# Swaps in an antibody Fv against a type II secretion system F family protein

The target is a type II secretion system F family protein from an Armatimonadota bacterium, possibly a single domain of it.

Target sequence: MTVSPTELDDFTRAFSSRVDSGESLTAVLGTLATTATNPTLSQAAADLVNDLRGGATLSQGMAKHPSVFDDEYRTVIRRGEATGRLDDALRILA

Starting Fv, with VH and VL each numbered sequentially: VH: EVKLVESGGGLVKPGGSLKLSCAASGFDISNNFISWVRQTPEKRLEWVATIFQGSESIYSLDSVKGRFTFFRDNARNTLYLQMSSLRSEDTAMYFCSRYDSSSGDSYWGQGTLVTVSS VL: DVLMTQTPLSLPVGLGDQASISCRSSQSVSDILSLLFMEWYLQKPGQSPKLLIYKASERQSGVPDRFSGSGSGTDFTLKISRVEAEDLGVYYCFQASDDQNTFGGGTKLEIK

Computed backbone of the complex, before any changes:
């Protein structure tokens, strides 16, 4: 249930890699929801897909999962979104 | 080849409205962040807005909130900026831009000039 | 609001000289944020701005190694070790903040 730093790093690297390849955020997160072995990470990714489809930003959706994505993580994501440099933000977090 | 072309600029009176276009080719706007940046007559640059999927900005300059709205036409691969309640301080060259993470390049159009003057 | 103060406003140089341009943020930014979202742009006459340095110190593809960026926190510097005529134009620093994306006021690099 608890997400380890290593599990979050692996998740973030996979997220970064697939975003770099040009896949949509909802497609990437949908795949991560199905491939993540930690059920807390899998559920967070699925929730983020729903949040994005509902019009929320990625950082807003992540704020609902503070035990997974802490303040620093979410701040980096928000600034990546604001500048259109989300891929760079994900690389820094990985 | 990635290309961005802005159009729709012109002379308008304060309080007026204007619609700018950002036509993209070489990539699909539906899956990319697109930004509007403007350059004032004093040559200052202002990051106006960043847009991803949908019609609302992820970021917009506080002074344009409520006055500038954004629309996507995925079929035409074009992002629109609808400006209303224009003020003299909105006078600027308006650029759209896109950062390409795979190449590390940023792509900017040539700009379209908006002049707000009585 | 975050303000980006860029100095000098005008920098006359001789060809081959070193040039140094400073950018200071009004608010301290963590090392992660200063590295990630600190950029330098060059706008040559009649052109749109072009990305020169990103992540505070990384040169964009095609940018000569005579350009170097450095700094962290509130203080950032762009150096040109040997100015060439093609380097002339207006330089802008840029930083994303918590609530806005901000350019510096610009530095015009020109021949004295």
């Amino acid at each position: 249930m608890t997400v380890s730093p290593t599990e979050l790093d692996d998740f973030t690297r996979a997220f970064s890699s697939r975003v770099d390849s040009g896949e949509s955020l909802t497609a990437v997160l949908g795949t991560l929801a199905t491939t993540a072995t930690n059920p807390t990470l899998s559920q967070a990714a699925a929730d983020l897909v729903n949040d994005l489809r509902g019009g929320a930003t990625l950082s807003q959706g992540m704020a609902k999962h503070p035990s997974v994505f802490d303040d620093e993580y979410r701040t980096v994501i928000r600034r990546g979104e604001a500048t259109g440099r989300l891929d760079d933000a994900l690389r820094i977090l990985a | 080849e990635v290309k961005l072309v802005e159009s729709g600029g012109g002379l308008v009176k304060p309080g007026g409205s204007l619609k700018l276009s950002c036509a993209a080719s070489g990539f699909d706007i539906s899956n990319n962040f697109i930004s509007w940046v403007r350059q004032t007559p004093e040559k200052r640059l202002e990051w106006v807005a960043t847009i991803f999927q949908g019609s609302e900005s992820i970021y917009s300059l506080d002074s344009v909130k409520g006055r500038f709205t954004f629309f996507r036409d995925n079929a035409r691969n074009t992002l629109y900026l609808q400006m209303s309640s224009l003020r003299s301080e909105d006078t600027a060259m308006y650029f759209c831009s896109r950062y390409d993470s795979s190449s590390g390049d940023s792509y900017w159009g040539q700009g379209t000039l908006v002049t707000v003057s009585s | 609001d975050v303000l980006m103060t860029q100095t000098p406003l005008s920098l006359p140089v001789g060809l081959g000289d070193q040039a140094s341009i400073s950018c200071r943020s009004s608010q301290s930014v963590s090392d992660i944020l200063s590295l990630l979202f600190m950029e330098w742009y060059l706008q040559k006459p009649g052109q749109s701005p072009k990305l020169l340095i990103y992540k505070a110190s990384e040169r964009q593809s095609g940018v000569p190694d005579r350009f170097s960026g450095s700094g962290s926190g509130t203080d950032f510097t762009l150096k040109i070790s040997r100015v060439e005529a093609e380097d002339l134009g207006v330089y802008y620093c840029f930083q994303a903040s918590d609530d806005q994306n901000t350019f510096g006021g610009g530095t015009k690099l020109e021949i004295k």

All structures and changes in binding described here were computed, and none was checked by experiment.

## VH F52Y + VH Y59K

In CDR-H2, VH F52 rested against target L25 and VH Y59 against target A82. With both swapped, the modelled interface deteriorated sharply, and the starting Fv remained the running best. No reliable binding pose emerged. A hydroxyl or a charge may have been unwelcome beside these nonpolar partners.

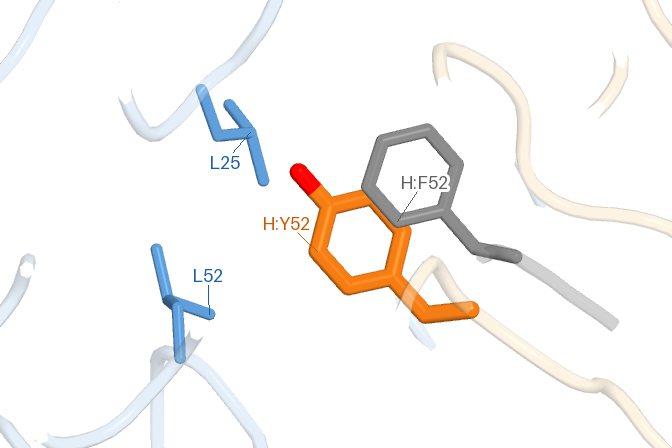
VH F52Y near target L25 and L52, with the old side chain in gray, the new one in orange and target residues in blue. The close-ups each come from a single predicted structure, whose polar contacts are dashed; the text goes by what most predictions agree on, which may be fewer bonds.

## VH S101N + VL L33E

VH S101 in CDR-H3 touched target D87, while VL L33 in CDR-L1 lay across target V76 and R79. The pair was expected to reduce affinity and was dropped. The asparagine still reached D87, but the glutamate kept only V76. It formed no salt bridge with R79, so it may have sacrificed nonpolar contact for nothing.

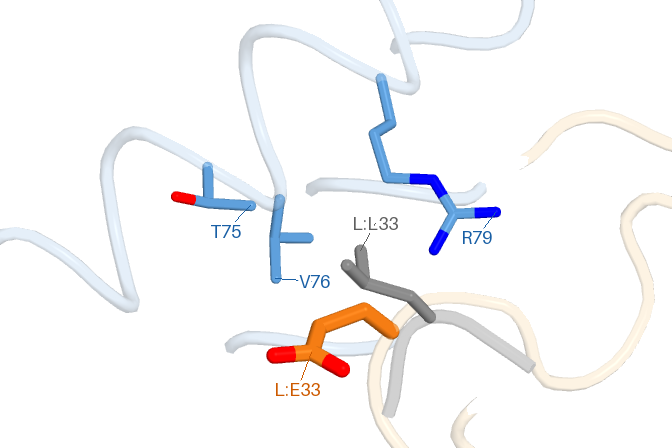
VL L33E with target T75, V76 and R79.

## VH F52L + VL F37H

This design replaced two phenylalanines: VH F52, beside target L25, and VL F37 of CDR-L1, against target R79 and G80. The modelled interface deteriorated, and neither swap was kept. The pose was uncertain, but smaller leucine and more polar histidine plausibly covered these surfaces less well.

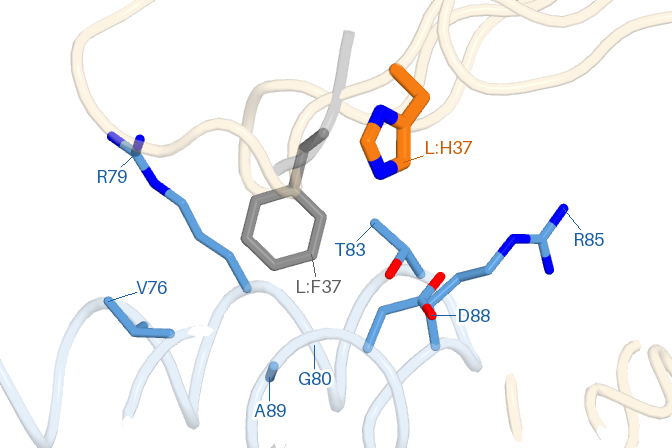
VL F37H among target residues including R79, G80 and T83.

## VH S55N

VH S55 in CDR-H2 had no consistent contact with the target. Asparagine there was expected to enhance affinity, and this design became the running best. The new residue made no lasting contact either, and salt bridges from VL K55 to target D88 and VL D98 to target R79 disappeared. VL K55 also lost a potentially repulsive approach to target R91, but the contacts do not clearly explain the gain.

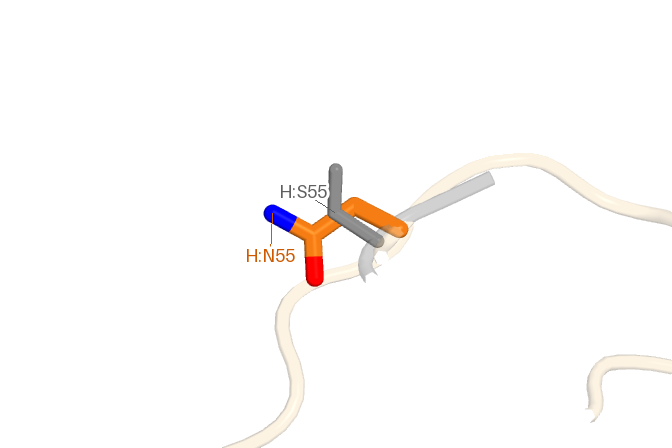
VH S55N, with no target residue near enough to be drawn.

## VL S97G

VL S97 in CDR-L3 formed a backbone hydrogen bond with target R79. Glycine made the modelled interface deteriorate markedly, so serine stayed. The glycine only grazed R79, and although the VL D98 salt bridge returned, so did the like-charge approach of VL K55 to target R91. Added flexibility may have disturbed a loop that relied on this backbone bond.

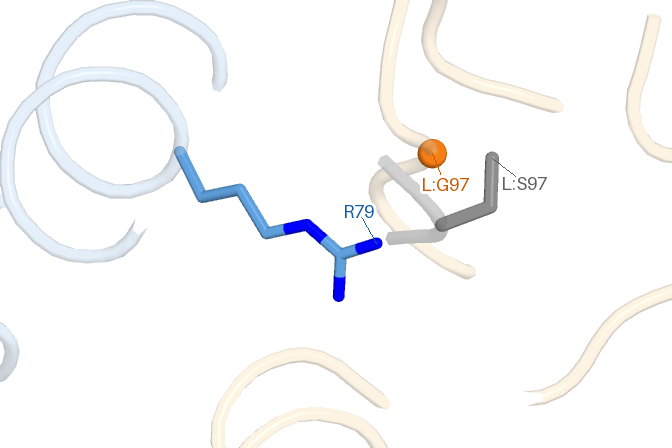
VL S97G beside target R79.

## VH F33G + VL L36S

VH F33 in CDR-H1 covered target E81, G84 and L86, and VL L36 in CDR-L1 met target D88 and I92. Shrinking both was expected to reduce affinity greatly, and the running best stood. No dependable pose was found, probably because two substantial packing surfaces vanished together.

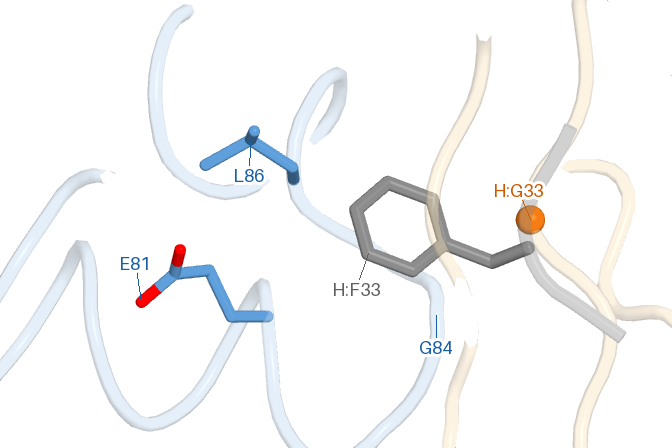
VH F33G with target E81, G84 and L86.

## VH Y99Q + VL L33F

VH Y99 in CDR-H3 lay against target R85 and D88, hydrogen bonding to the latter. VL L33 contacted target T75, V76 and R79. The modelled interface deteriorated severely, and the design was set aside. Glutamine hydrogen bonded to R85 but lost D88, while phenylalanine retained only V76. Both replacements seem to have fitted their sites less completely.

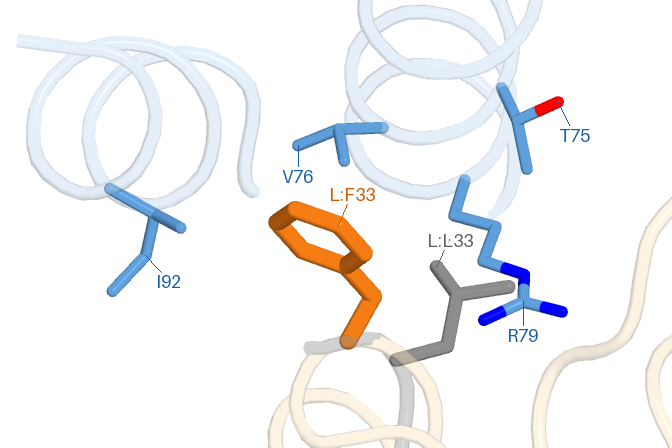
VL L33F near target T75, V76, R79 and I92.

## VH T50S + VL A96W

VH T50 in CDR-H2 touched target A82 and hydrogen bonded to its backbone. VL A96 in CDR-L3 only brushed target R79 and T83. A large reduction in affinity was expected, and both swaps were discarded. The model gave no trustworthy pose. Tryptophan may have crowded the target helix, though the loss of threonine's methyl group could also have mattered.

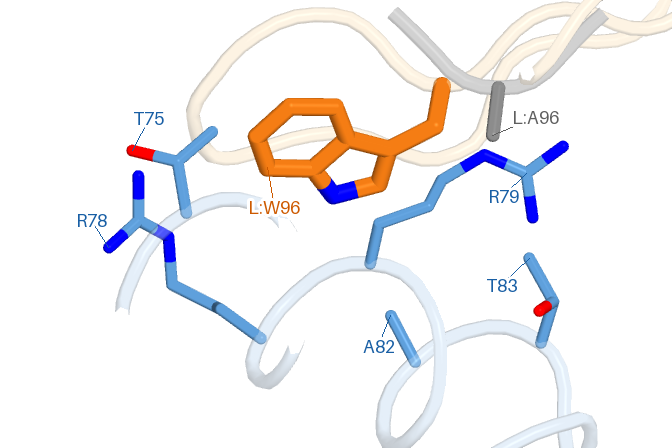
VL A96W among target residues including R79, A82 and T83.

## VH T50S + VL S97T

Here the swap at VH T50, next to target A82, accompanied one at VL S97, whose backbone bonded to target R79. The modelled interface deteriorated steeply, leaving the running best unchanged. Again the pose was unresolved. Two poor results cast suspicion on T50S without isolating it, since a branched threonine could also have strained CDR-L3.

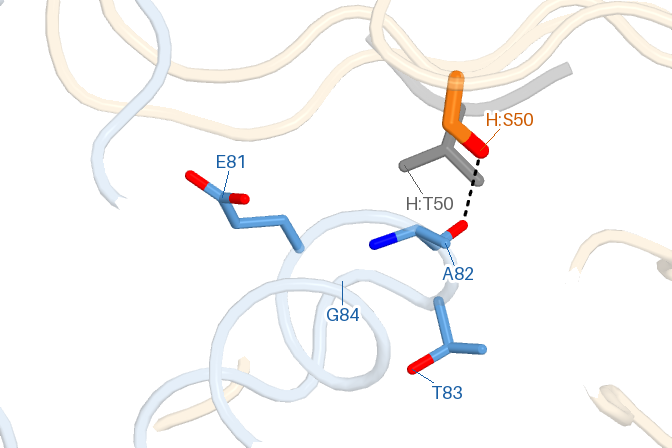
VH T50S beside target E81, A82, T83 and G84.

## VH Y59D + VL F94G

VH Y59 leaned on target A82, and VL F94 in CDR-L3 on neighbouring target T83. These swaps were expected to reduce affinity substantially and were not retained. No convincing pose remained. Removing both rings probably left this end of the target helix poorly enclosed.

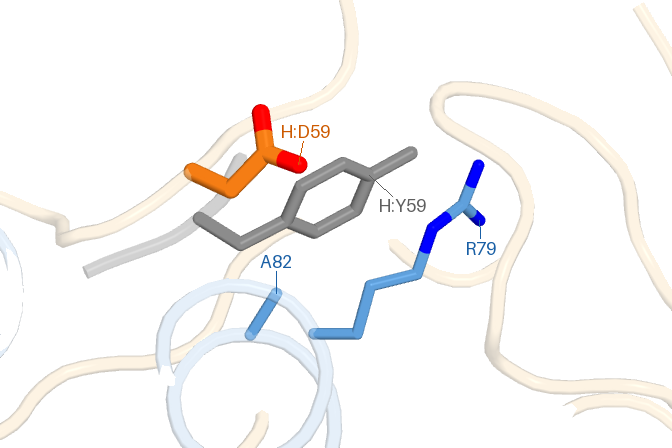
VH Y59D near target R79 and A82.

## VH F33Y + VL A96G

VH F33 spanned target E81, G84 and L86, whereas VL A96 made only glancing contact with target R79 and T83. The modelled interface improved, and both swaps entered the running best.

Tyrosine preserved the ring's contacts and added a hydrogen bond to E81. Glycine formed a backbone hydrogen bond with R79, and the bonding along CDR-L3 rearranged. VL S97 lost its bond to R79, VL D98 switched its backbone bond from target R78 to R79, and VL D99 gained a salt bridge with R78. The added hydroxyl and a better seated loop may both have helped, but their contributions cannot be separated.

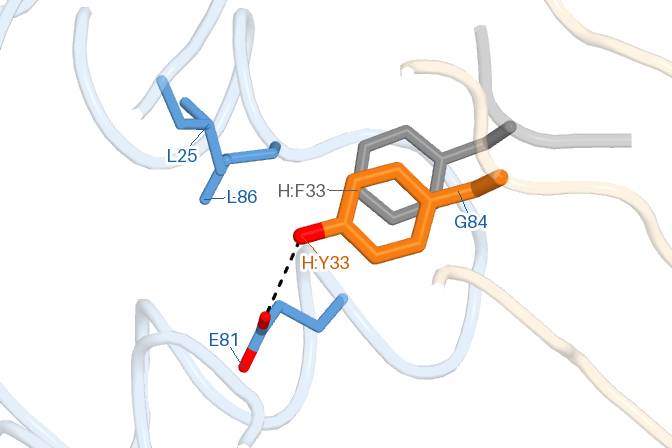
VH F33Y with target L25, E81, G84 and L86.

## VH Y99D + VL N101T

VH Y99 rested on target R85, and VL N101 in CDR-L3 hydrogen bonded to target R79 and the backbone of target A82. The combination was expected to reduce affinity considerably, so it was abandoned. The pose could not be established. Aspartate may have been repelled by nearby target D87 and D88, and threonine may have been too short to make asparagine's bonds.

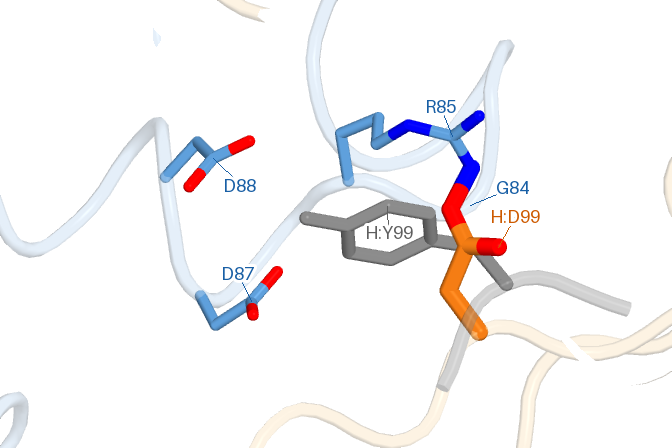
VH Y99D near target G84, R85, D87 and D88.

## VH Y33K + VH F52Y

VH Y33 hydrogen bonded to target E81 and covered target G84 and L86, while VH F52 touched target L25. The modelled interface deteriorated heavily, and the running best was kept.

The binder shifted its pose. Lysine formed a salt bridge with target D87 and bonded to the G84 backbone, and the new tyrosine bonded to the L86 backbone. Meanwhile VH T50 lost target A82 and VH I58 lost target E81. The new polar bonds apparently did not make up for the original fit.

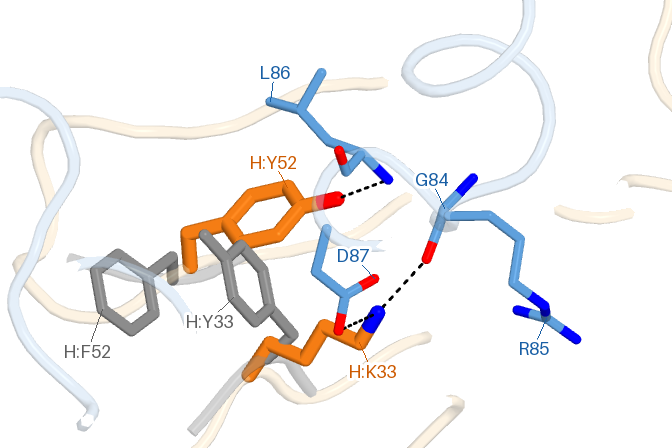
VH Y33K + VH F52Y with target G84, R85, L86 and D87, showing the old binder laid onto the new pose.

## VH N55G + VL I32L

VH N55 had no persistent target contact, and VL I32 in CDR-L1 touched target I92. Affinity was expected to fall, and the design was not carried forward. Leucine still met I92 and glycine remained out of contact, so the contacts offer little explanation. A change in loop shape is one possibility.

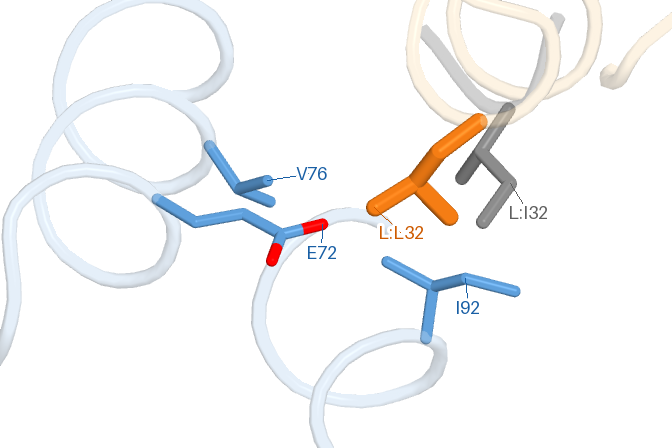
VL I32L near target E72, V76 and I92.

## VL D99S

VL D99 in CDR-L3 formed a salt bridge with target R78. With serine alone, the modelled interface deteriorated sharply, so aspartate was retained. Serine made no stable target contact, and neighbouring VL D98 lost its backbone bond to target R79. This single swap suggests that the charge pair also helped hold the loop in place.

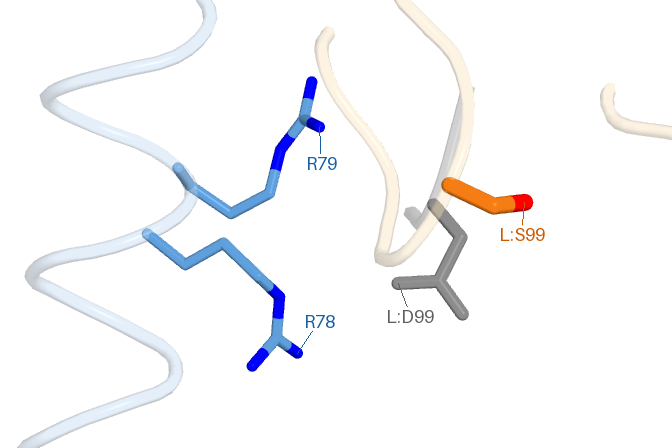
VL D99S beside target R78 and R79.

## VL L36S + VL Q100S

VL L36 sat against target D88 and I92, while VL Q100 in CDR-L3 scarcely reached target R79. The two serines were expected to reduce affinity strongly and were rejected. Neither kept a regular target contact, and VL F37 traded target T83 and R85 for I92. The ring may have moved toward the space leucine vacated, which makes L36S the likelier, though unproven, cause.

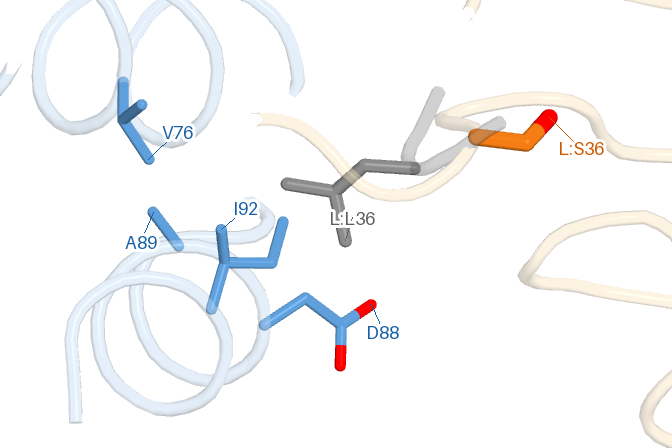
VL L36S with target V76, D88, A89 and I92.

## VH S101G + VL S97G

VH S101 touched and hydrogen bonded to target D87, and VL S97 now made only slight contact with target R79. Together the glycines were expected to enhance affinity, and the design became the running best.

VH G101 made a backbone hydrogen bond to target R91, perhaps because CDR-H3 could settle differently. VL G97 still only skimmed R79, and VL L33 regained contact with that arginine. S97G had been harmful earlier, but serine's backbone bond had since gone and VL G96 supplied one instead. That may have made the swap tolerable, although neither new glycine can be credited alone.

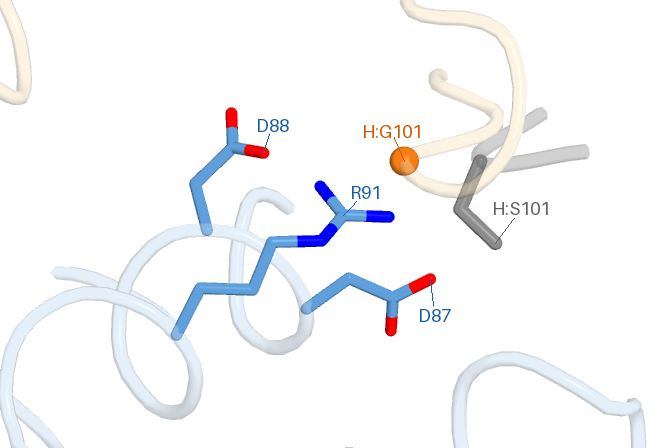
VH S101G near target D87, D88 and R91.

## The resulting design

The best design overall carried VH F33Y + VH S55N + VH S101G + VL A96G + VL S97G. Its interface was modelled with confidence, and it was expected to have much higher affinity than the starting Fv.

Final sequence: VH: EVKLVESGGGLVKPGGSLKLSCAASGFDISNNYISWVRQTPEKRLEWVATIFQGNESIYSLDSVKGRFTFFRDNARNTLYLQMSSLRSEDTAMYFCSRYDGSSGDSYWGQGTLVTVSS VL: DVLMTQTPLSLPVGLGDQASISCRSSQSVSDILSLLFMEWYLQKPGQSPKLLIYKASERQSGVPDRFSGSGSGTDFTLKISRVEAEDLGVYYCFQGGDDQNTFGGGTKLEIK

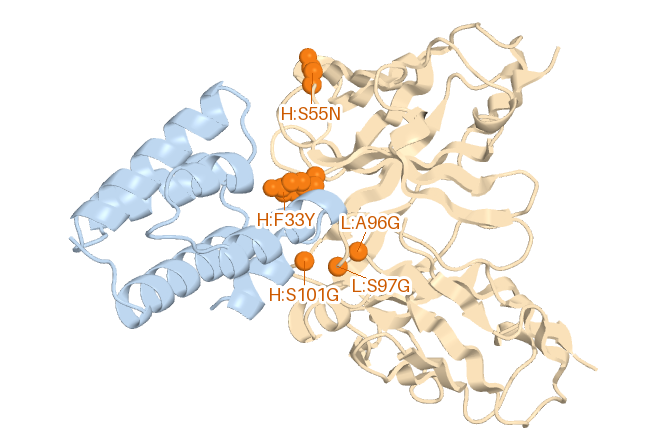
The whole final complex, with the target in pale blue, the binder in pale orange and side chains that differ from the start as orange spheres.

## What the predictions favor

The predictions favored close packing around target E81 to L86. VH Y33 combined an aromatic face with a hydrogen bond to E81, while VH T50, VH Y59, VH W47 and VL F94 enclosed target A82 and T83. VH F52 covered target L25, and nonpolar VL I32, L33, L36 and F37 lined the target surface around V76, G80 and I92.

Charged target residues were best served by well placed partners. Target R78 called for an acidic side chain at VL 99, the clearest single lesson. Target R79 took hydrogen bonds from VL N101 and the CDR-L3 backbone, and target R85 was held by VL E39, VL Y41 and the ring of VH Y99. Glycine suited VL 96 and VH 101 in the combinations tried, as did asparagine at VH 55, for unclear reasons.

The predictions argued against shrinking the large packing residues, putting charges in their place, or adding bulk at VL 96, although that evidence came from paired swaps. They also cautioned against judging a swap apart from its neighbours, since glycine at VL 97 was accepted only after the surrounding loop had changed.